# Tuning an antibody against a KilA-N domain protein

The starting design is an antibody Fv that sits across a mostly helical surface of its target, a KilA-N DNA-binding domain-containing protein from Rhodobacterales. All structures here, and all verdicts on whether a substitution strengthens, weakens or preserves binding, are computed rather than measured.

Target: MSAAKFGRSVGLRDHGGFIALIEAGHVSAIRQKNPKTGRQQYWLSEEEIASFHGRFVTLTTLSNETGHHRNTLKSLLEASRVARFSQDDRDFGANFLREEAIAALQ

Starting design: VH: QVQLQESGPGLVKPSETLSLTCTVSGGSSSDFKYPWTWIRQSPGKGLEWIGHILTPRFTVYNPSLKSRLTISIDTSKTQFSLKLSSVTAADTAIYYCVRWIYPVWLDIWGQGTMVTVSS VL: DIQMTQSPSSLSASVGDRVTITCQASQDISSYLNWYQQKPGKAPKLLIYDADELQTGVPSRFSGSGSGTDFTFTISSLQPEDIATYFCQHGLDGPGAFGGGTKVEIK

Co-folded model of the target and the binder:
Amino acid sequence: MSAAKFGRSVGLRDHGGFIALIEAGHVSAIRQKNPKTGRQQYWLSEEEIASFHGRFVTLTTLSNETGHHRNTLKSLLEASRVARFSQDDRDFGANFLREEAIAALQ
Amino acid sequence: QVQLQESGPGLVKPSETLSLTCTVSGGSSSDFKYPWTWIRQSPGKGLEWIGHILTPRFTVYNPSLKSRLTISIDTSKTQFSLKLSSVTAADTAIYYCVRWIYPVWLDIWGQGTMVTVSS
Amino acid sequence: DIQMTQSPSSLSASVGDRVTITCQASQDISSYLNWYQQKPGKAPKLLIYDADELQTGVPSRFSGSGSGTDFTFTISSLQPEDIATYFCQHGLDGPGAFGGGTKVEIK
């Protein structure tokens, strides 16, 4: 799956979001030519997709997992002081460490 | 390798409570950080998602079953369970427990257990 | 609630034929659609996720397409081992409804 398609499916933007996670070394991906467009882009295997979901949740994925609206989940995470995943004072959108988010929802 | 096994009575009388347990083997406590799902299959309704559980605070129930339905989790026993009260013949089905991973990966299914509601 | 309308309910085809099954969602589900194969006496098996992504180990004769509300599943050349019932399922916002299924038989 292309990284652009995957990032959108989990509710993260391309720039400053999912692509930035790859470039910062937090998500493994392969750089290959898109057979339809001829452009070089990042591609994820099923293992890399599973690894993302094992480490992270987004408000989109957590909403689907819990059946609760993203605004409710945002409030619950804020109340438990669970911050967006960040590196060097930069975040990657509404993306959280799974362990921290799940612990806050217990 | 994570494996799921359903257990419970194969025959339940009308108006009683159907109770099933799914035992998770070959896994660890970290596997209980994903939603766990009950699905059933009947001739009348085909495949039907019953509900899923992420934590004791966060369960999602099929609205058509919600008033009769309880799903619970016990990580100390590596189990999750289903209770469906006031059963009728319409609840006769094969019941599956399933590991659900977003974005809709139902990647591990139990074998299924047949439950018949009959006098 | 998101309802899935799957068609046809059954079909019969010869080995080597192209088989097409469709699903329609009652509202926009983006690409959040899966296709499953179920053989008699077994649990469903995931073939395609996210509308068009093949699960590892699934033969390339299987494919999916679509987004929004209209989705298509295709077997490019039907094989004897493809006799099964096929289901679509959405995964948007909680309980994922399944389509009614399509029973595929060999003539």

Numbering is sequential along each chain. Antibody residues are marked heavy or light, and unmarked residues belong to the target.

CDR-H1 lies against Gly54 and Arg98, while CDR-H2 covers Thr66, Ile102 and the target's C-terminus. CDR-H3 stretches from Ile49 and His53 to Asn64 and Glu65. CDR-L2 meets Glu46 and surrounds Lys5 with acidic side chains.

## CDR-H3 and CDR-L1

Trial 1 makes heavy Y102G. The tyrosine rests against His53, Thr61 and Asn64, with hydrogen bonds to His53, Asn64 and the Ser9 backbone. Predicted affinity increases, and the variant becomes the current lead. Glycine only grazes His53, so direct contacts do not explain the gain. Perhaps fitting a large ring here costs the loop more than its contacts repay.

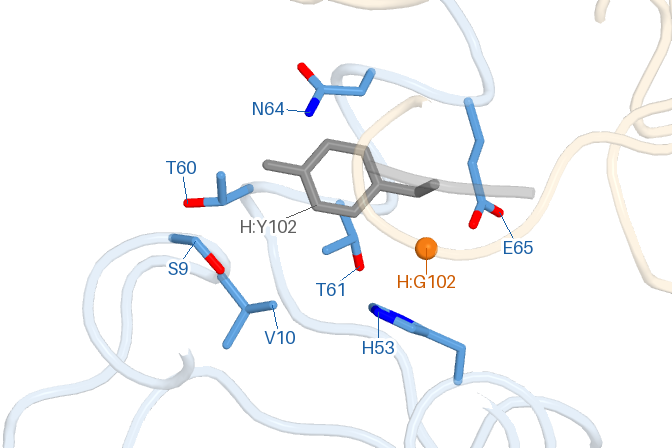
Heavy Y102G near target Ser9, His53, Thr61 and Asn64, with the old side chain gray, the new residue orange and target residues blue. In every panel, a dashed line is a polar contact in that particular model; the text follows the consensus of the predictions, so the two can differ.

Trial 2 tries light S31T, at a serine with no lasting target contact. Predicted binding is essentially unchanged, and the current lead stays. Threonine does not engage the target either.

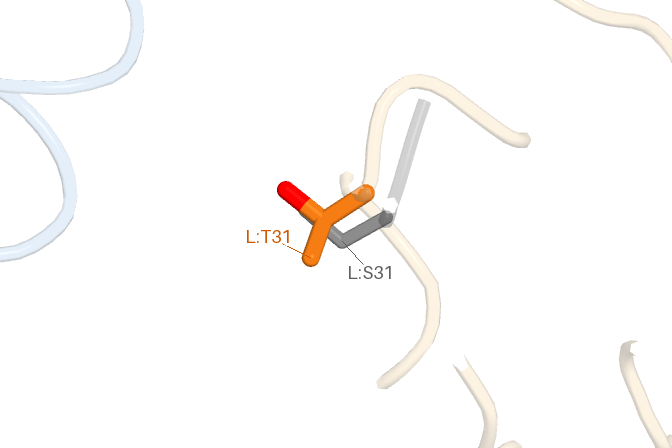
Light S31T, with no target residue near enough to draw.

## Around the heavy-chain loops

Trial 3 pairs heavy F58L with light Y32F. The phenylalanine touches Thr66, His68 and Leu105, and the tyrosine touches Ser9. The result is a better predicted binder, and both substitutions carry forward. Light Phe32 keeps the Ser9 contact, while heavy Leu58 and heavy Thr55 now meet Ile102. A smaller hydrophobic residue may let CDR-H2 settle against this nonpolar patch, though neither substitution is tested alone.

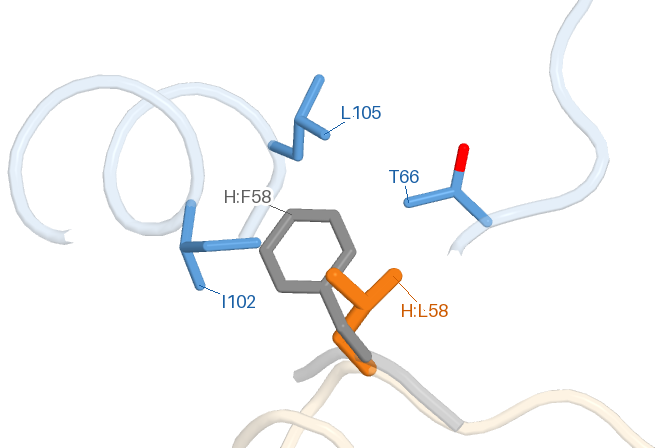
Heavy F58L beside target Thr66, Ile102 and Leu105, with the old binder laid onto the new pose.

Trial 4 combines heavy S29I, T59A and W100M. Of the old residues, only the tryptophan has steady contacts, with Asn64 and Glu65. A predicted gain follows, and all three join the current lead. None of the new residues holds onto the target, but heavy Pro103 reaches Glu65 and the heavy Phe32 backbone bonds to Arg98. The benefit may be indirect, through repositioned loops.

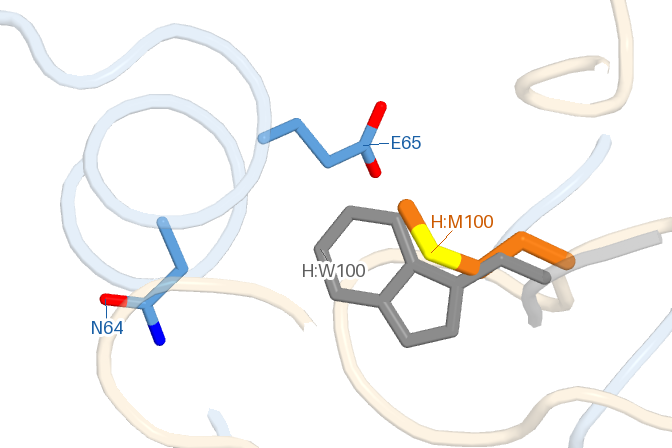
Heavy W100M next to target Asn64 and Glu65.

Trial 5 introduces heavy K33S, Y34F and P103L. The lysine lies on Gly54, the tyrosine brushes Arg98, and the proline nestles against Thr61, Asn64 and Glu65. Predicted affinity decreases sharply, and the set is dropped. Heavy Ser33 meets Arg98, heavy Phe34 meets Ala50 and Gly54, and heavy Leu103 trades Asn64 and Glu65 for Ser9 and Val10. Losing proline's rigidity may reshape CDR-H3, although the other substitutions could share the blame.

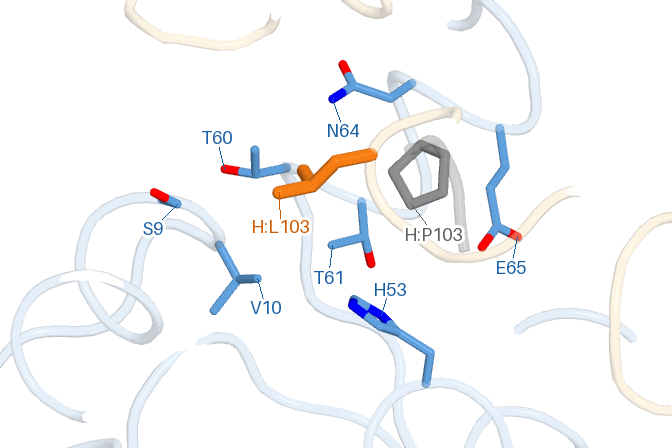
Heavy P103L among target Ser9, Val10, Thr61, Asn64 and Glu65.

Trial 6 makes heavy L54K and W105K. The leucine contacts Glu65, and the tryptophan covers Glu46 and Ile49. This is a far poorer predicted binder and is discarded. No reliable pose emerges, so the new contacts are unknown. Lysine might seem a natural partner for those glutamates, but one or both sites probably need hydrophobic packing more than charge.

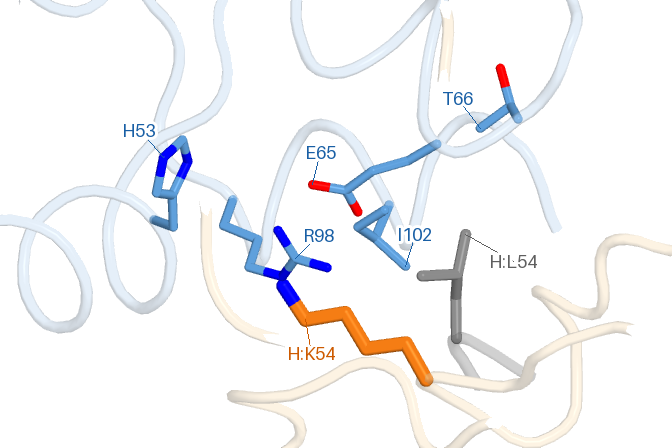
Heavy L54K near target Glu65, Arg98 and Ile102, with the variant laid onto the earlier design's pose.

Trial 7 tests heavy F32Y and G102N. The phenylalanine bonds to Arg98 through its backbone, and the glycine skims His53 and Glu65. The outcome is a predicted loss, so neither is kept. Heavy Tyr32 preserves the backbone bond, and heavy Asn102 hydrogen-bonds to His53 and Glu65, but CDR-H2 gives up contacts with Ile102 and Gln106. As in trial 1, a side chain at heavy position 102 may compromise the wider fit.

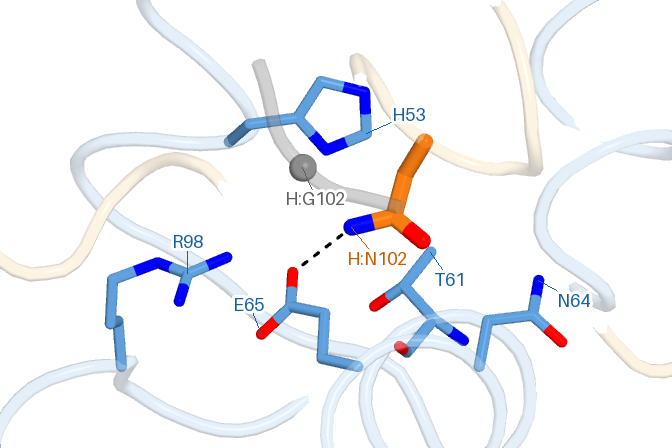
Heavy G102N beside target His53, Thr61 and Glu65.

## The light chain at target Glu46

Trial 8 makes light Y49G, at a framework tyrosine that leans on Met1 and Glu46. Predicted affinity decreases, and the tyrosine stays. Glycine makes no steady contact, and light Asp50 loses its salt bridge to Lys5. The ring probably both provides packing surface and supports its neighbor.

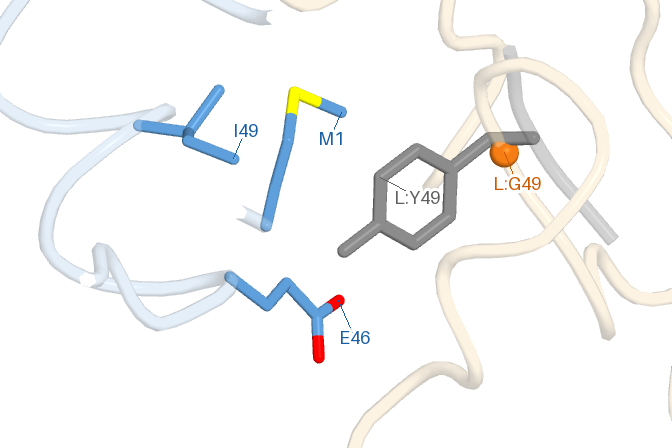
Light Y49G with target Met1, Glu46 and Ile49.

Trial 9 brings light F32S and Q55R. The phenylalanine rests on Ser9, while the glutamine scarcely reaches Glu46. The pair gives a predicted gain and enters the current lead. Light Ser32 lets go of the target, and light Arg55 lies against Glu46 in a salt bridge. That charge pairing is a plausible contributor, though its effect is not isolated.

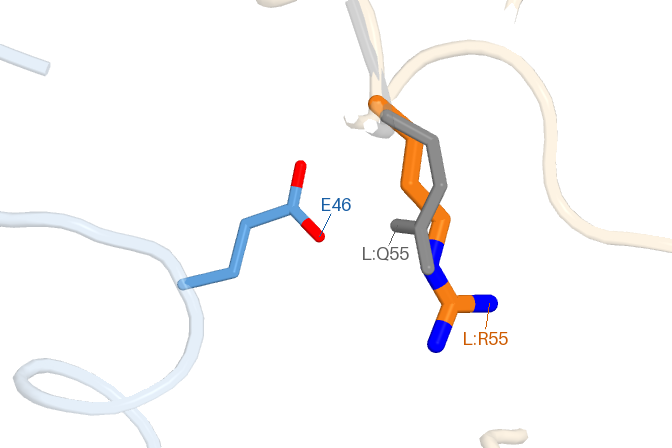
Light Q55R facing target Glu46.

## The loops around target Asn64, Glu65 and Arg98

Trial 10 combines heavy F32L, heavy P103E and light G94R. The phenylalanine backbone bonds to Arg98, the proline sits on Thr61, Asn64 and Glu65, and the glycine shares a backbone hydrogen bond with Asn64. The variant is a poorer predicted binder and is set aside. Both backbone bonds disappear, and heavy Glu103 turns toward Ser9, Val10 and His53. Any of these shifts could account for the loss.

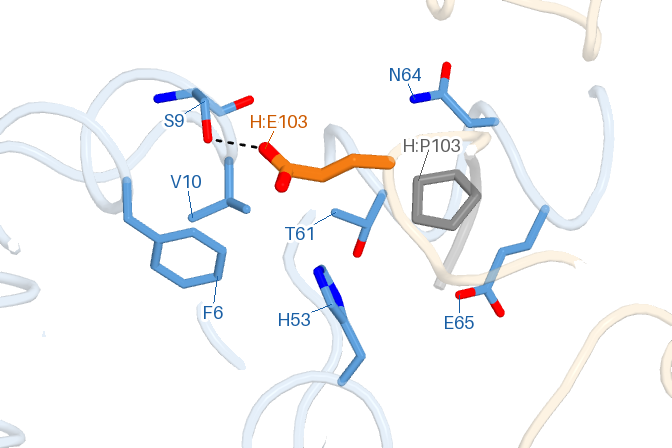
Heavy P103E near target Ser9, Val10, His53 and Asn64.

Trial 11 tries heavy Y34R and P103F, replacing the tyrosine that brushes Arg98 and the proline on Thr61, Asn64 and Glu65. Predicted affinity decreases, leaving the current lead in place. Heavy Arg34 finds no stable partner, heavy Phe103 keeps Asn64 and Glu65 but misses Thr61, and heavy Phe32 loses its bond to Arg98. Aliphatic, acidic and aromatic replacements for this proline all accompany losses, suggesting that its shape matters, though none comes alone.

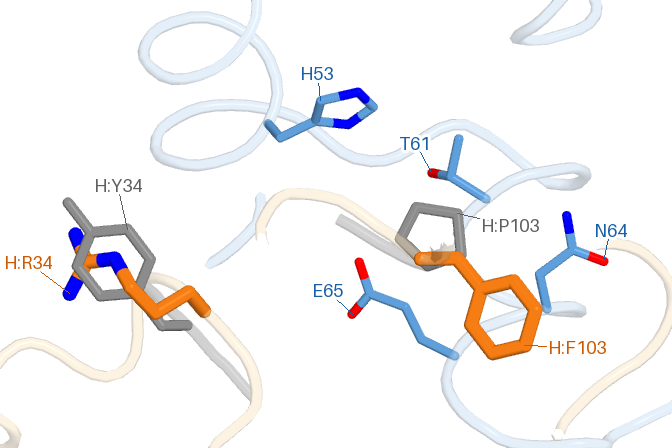
Heavy P103F and Y34R with target His53, Thr61, Asn64 and Glu65.

Trial 12 pairs heavy P35V with light R55Y. This proline lightly touches Glu65 and Arg98, and the arginine forms the Glu46 salt bridge. Predicted binding holds about level, and neither is adopted. Heavy Val35 contacts Glu65, light Tyr55 lies against Glu46, and light Tyr49 gains a hydrogen bond to that glutamate. These contacts may offset the missing salt bridge.

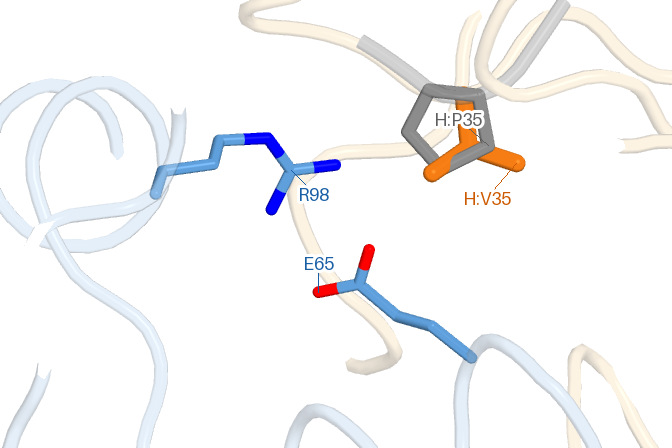
Heavy P35V beside target Glu65 and Arg98.

Trial 13 makes heavy Y34V, heavy P35S and light D93E. Both heavy residues graze Arg98, the proline also grazes Glu65, and the aspartate bonds to Asn64 through its backbone. There is no appreciable predicted change, so the current lead stands. The replacements make the same contacts, which suggests that these side chains contribute little directly.

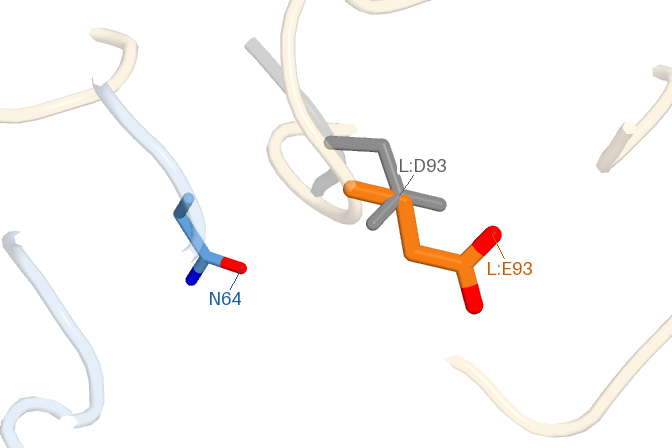
Light D93E next to target Asn64.

## The flanks and center of the interface

Trial 14 tests heavy L58Q and light Y49E. In the current lead, the leucine touches Leu105 and the tyrosine touches Glu46. A predicted loss rules the pair out. Heavy Gln58 meets Thr66 and bonds to the Leu105 backbone, but heavy Thr55 loses its Ile102 contact and Gln106 hydrogen bond. Light Glu49 contacts Met1 instead of Glu46. Repulsion between the glutamates and weaker nonpolar packing are both plausible causes.

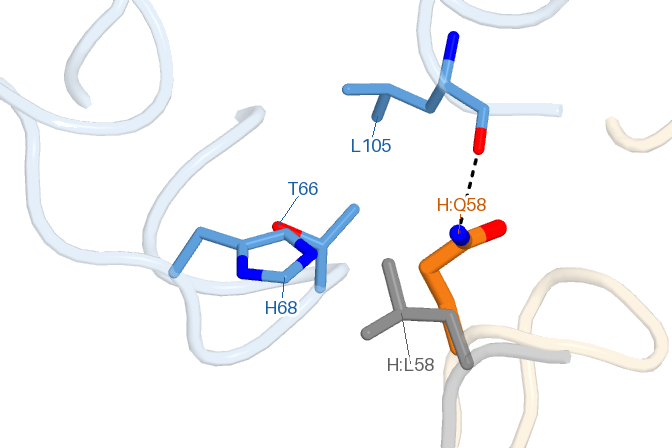
Heavy L58Q near target Thr66, His68 and Leu105, with the old binder laid onto the new pose.

Trial 15 makes light L54I, at a leucine in marginal contact with Glu46. Predicted affinity stays about the same, and leucine is retained. Isoleucine is just as peripheral, which probably explains the neutral result.

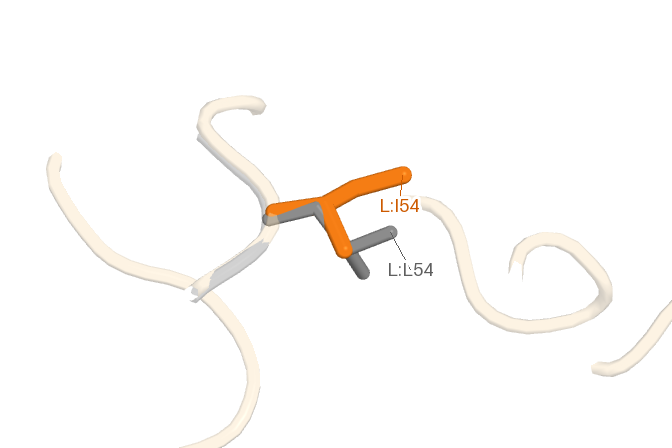
Light L54I, with no target residue close enough to show.

Trial 16 restores two starting residues through heavy G102Y and light R55Q. The glycine skims His53 and Glu65, and the arginine pairs with Glu46. The predicted loss is large, and both reversions are rejected. Heavy Tyr102 bonds to the Ser9 backbone and presses on Val10, His53 and Thr61, while light Gln55 hardly meets Glu46. Renewed crowding and the lost salt bridge may both contribute, consistent with trials 1 and 9.

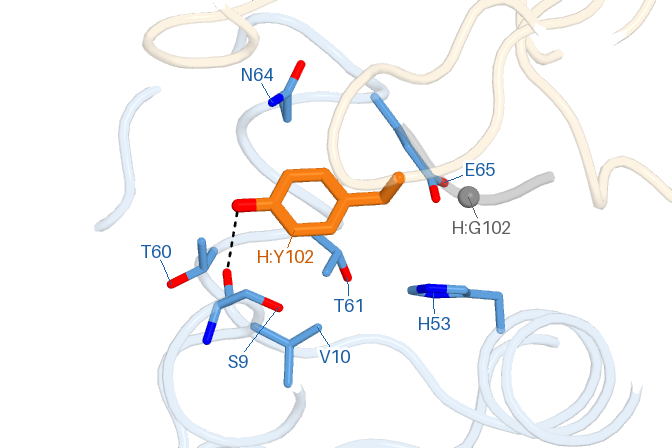
Heavy G102Y among target Ser9, Val10, His53 and Thr61.

## What this target wants

The best design overall comes from trial 9. It carries heavy S29I, F58L, T59A, W100M and Y102G, plus light Y32S (by way of phenylalanine) and Q55R. It is a far better predicted binder than the start, with a confidently modelled interface.

Final design: VH: QVQLQESGPGLVKPSETLSLTCTVSGGSISDFKYPWTWIRQSPGKGLEWIGHILTPRLAVYNPSLKSRLTISIDTSKTQFSLKLSSVTAADTAIYYCVRMIGPVWLDIWGQGTMVTVSS VL: DIQMTQSPSSLSASVGDRVTITCQASQDISSSLNWYQQKPGKAPKLLIYDADELRTGVPSRFSGSGSGTDFTFTISSLQPEDIATYFCQHGLDGPGAFGGGTKVEIK

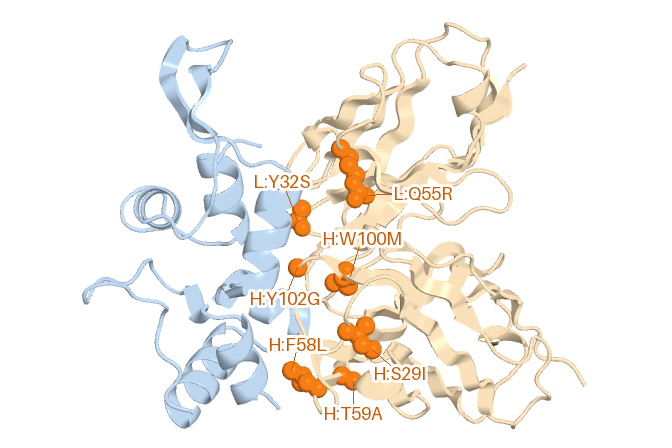
The final complex, with the target pale blue, the binder pale orange and side chains that differ from the start as orange spheres.

At the center, the predictions favor glycine at heavy 102 followed by proline at heavy 103, which lies on Thr61, Asn64 and Glu65. The glycine is the only substitution shown to give a predicted gain by itself. Hydrophobic residues flank this pair: heavy Ile101 on Ala50 and His53, heavy Trp105 on Glu46 and Ile49, and heavy Leu54 and heavy Leu58 on Ile102 and Leu105.

On the light chain, the models favor an aromatic residue at light 49 and arginine at light 55 against Glu46, with tyrosine a possible alternative to that arginine. Light Asp50, Asp52 and Glu53 pair with Lys5, though no trial varies them. Backbone hydrogen bonds tie heavy Phe32 to Arg98, and light Asp93 and light Gly94 to Asn64.

The predictions argue against bulk at heavy 102 and against removing the ring at light 49. With less certainty, because the substitutions come in groups, they also disfavor replacing heavy Pro103, putting lysine at heavy 54 and 105, and making heavy 58 polar. Extra contacts at one residue are a poor guide here, so judge each substitution by how the whole interface sits afterward.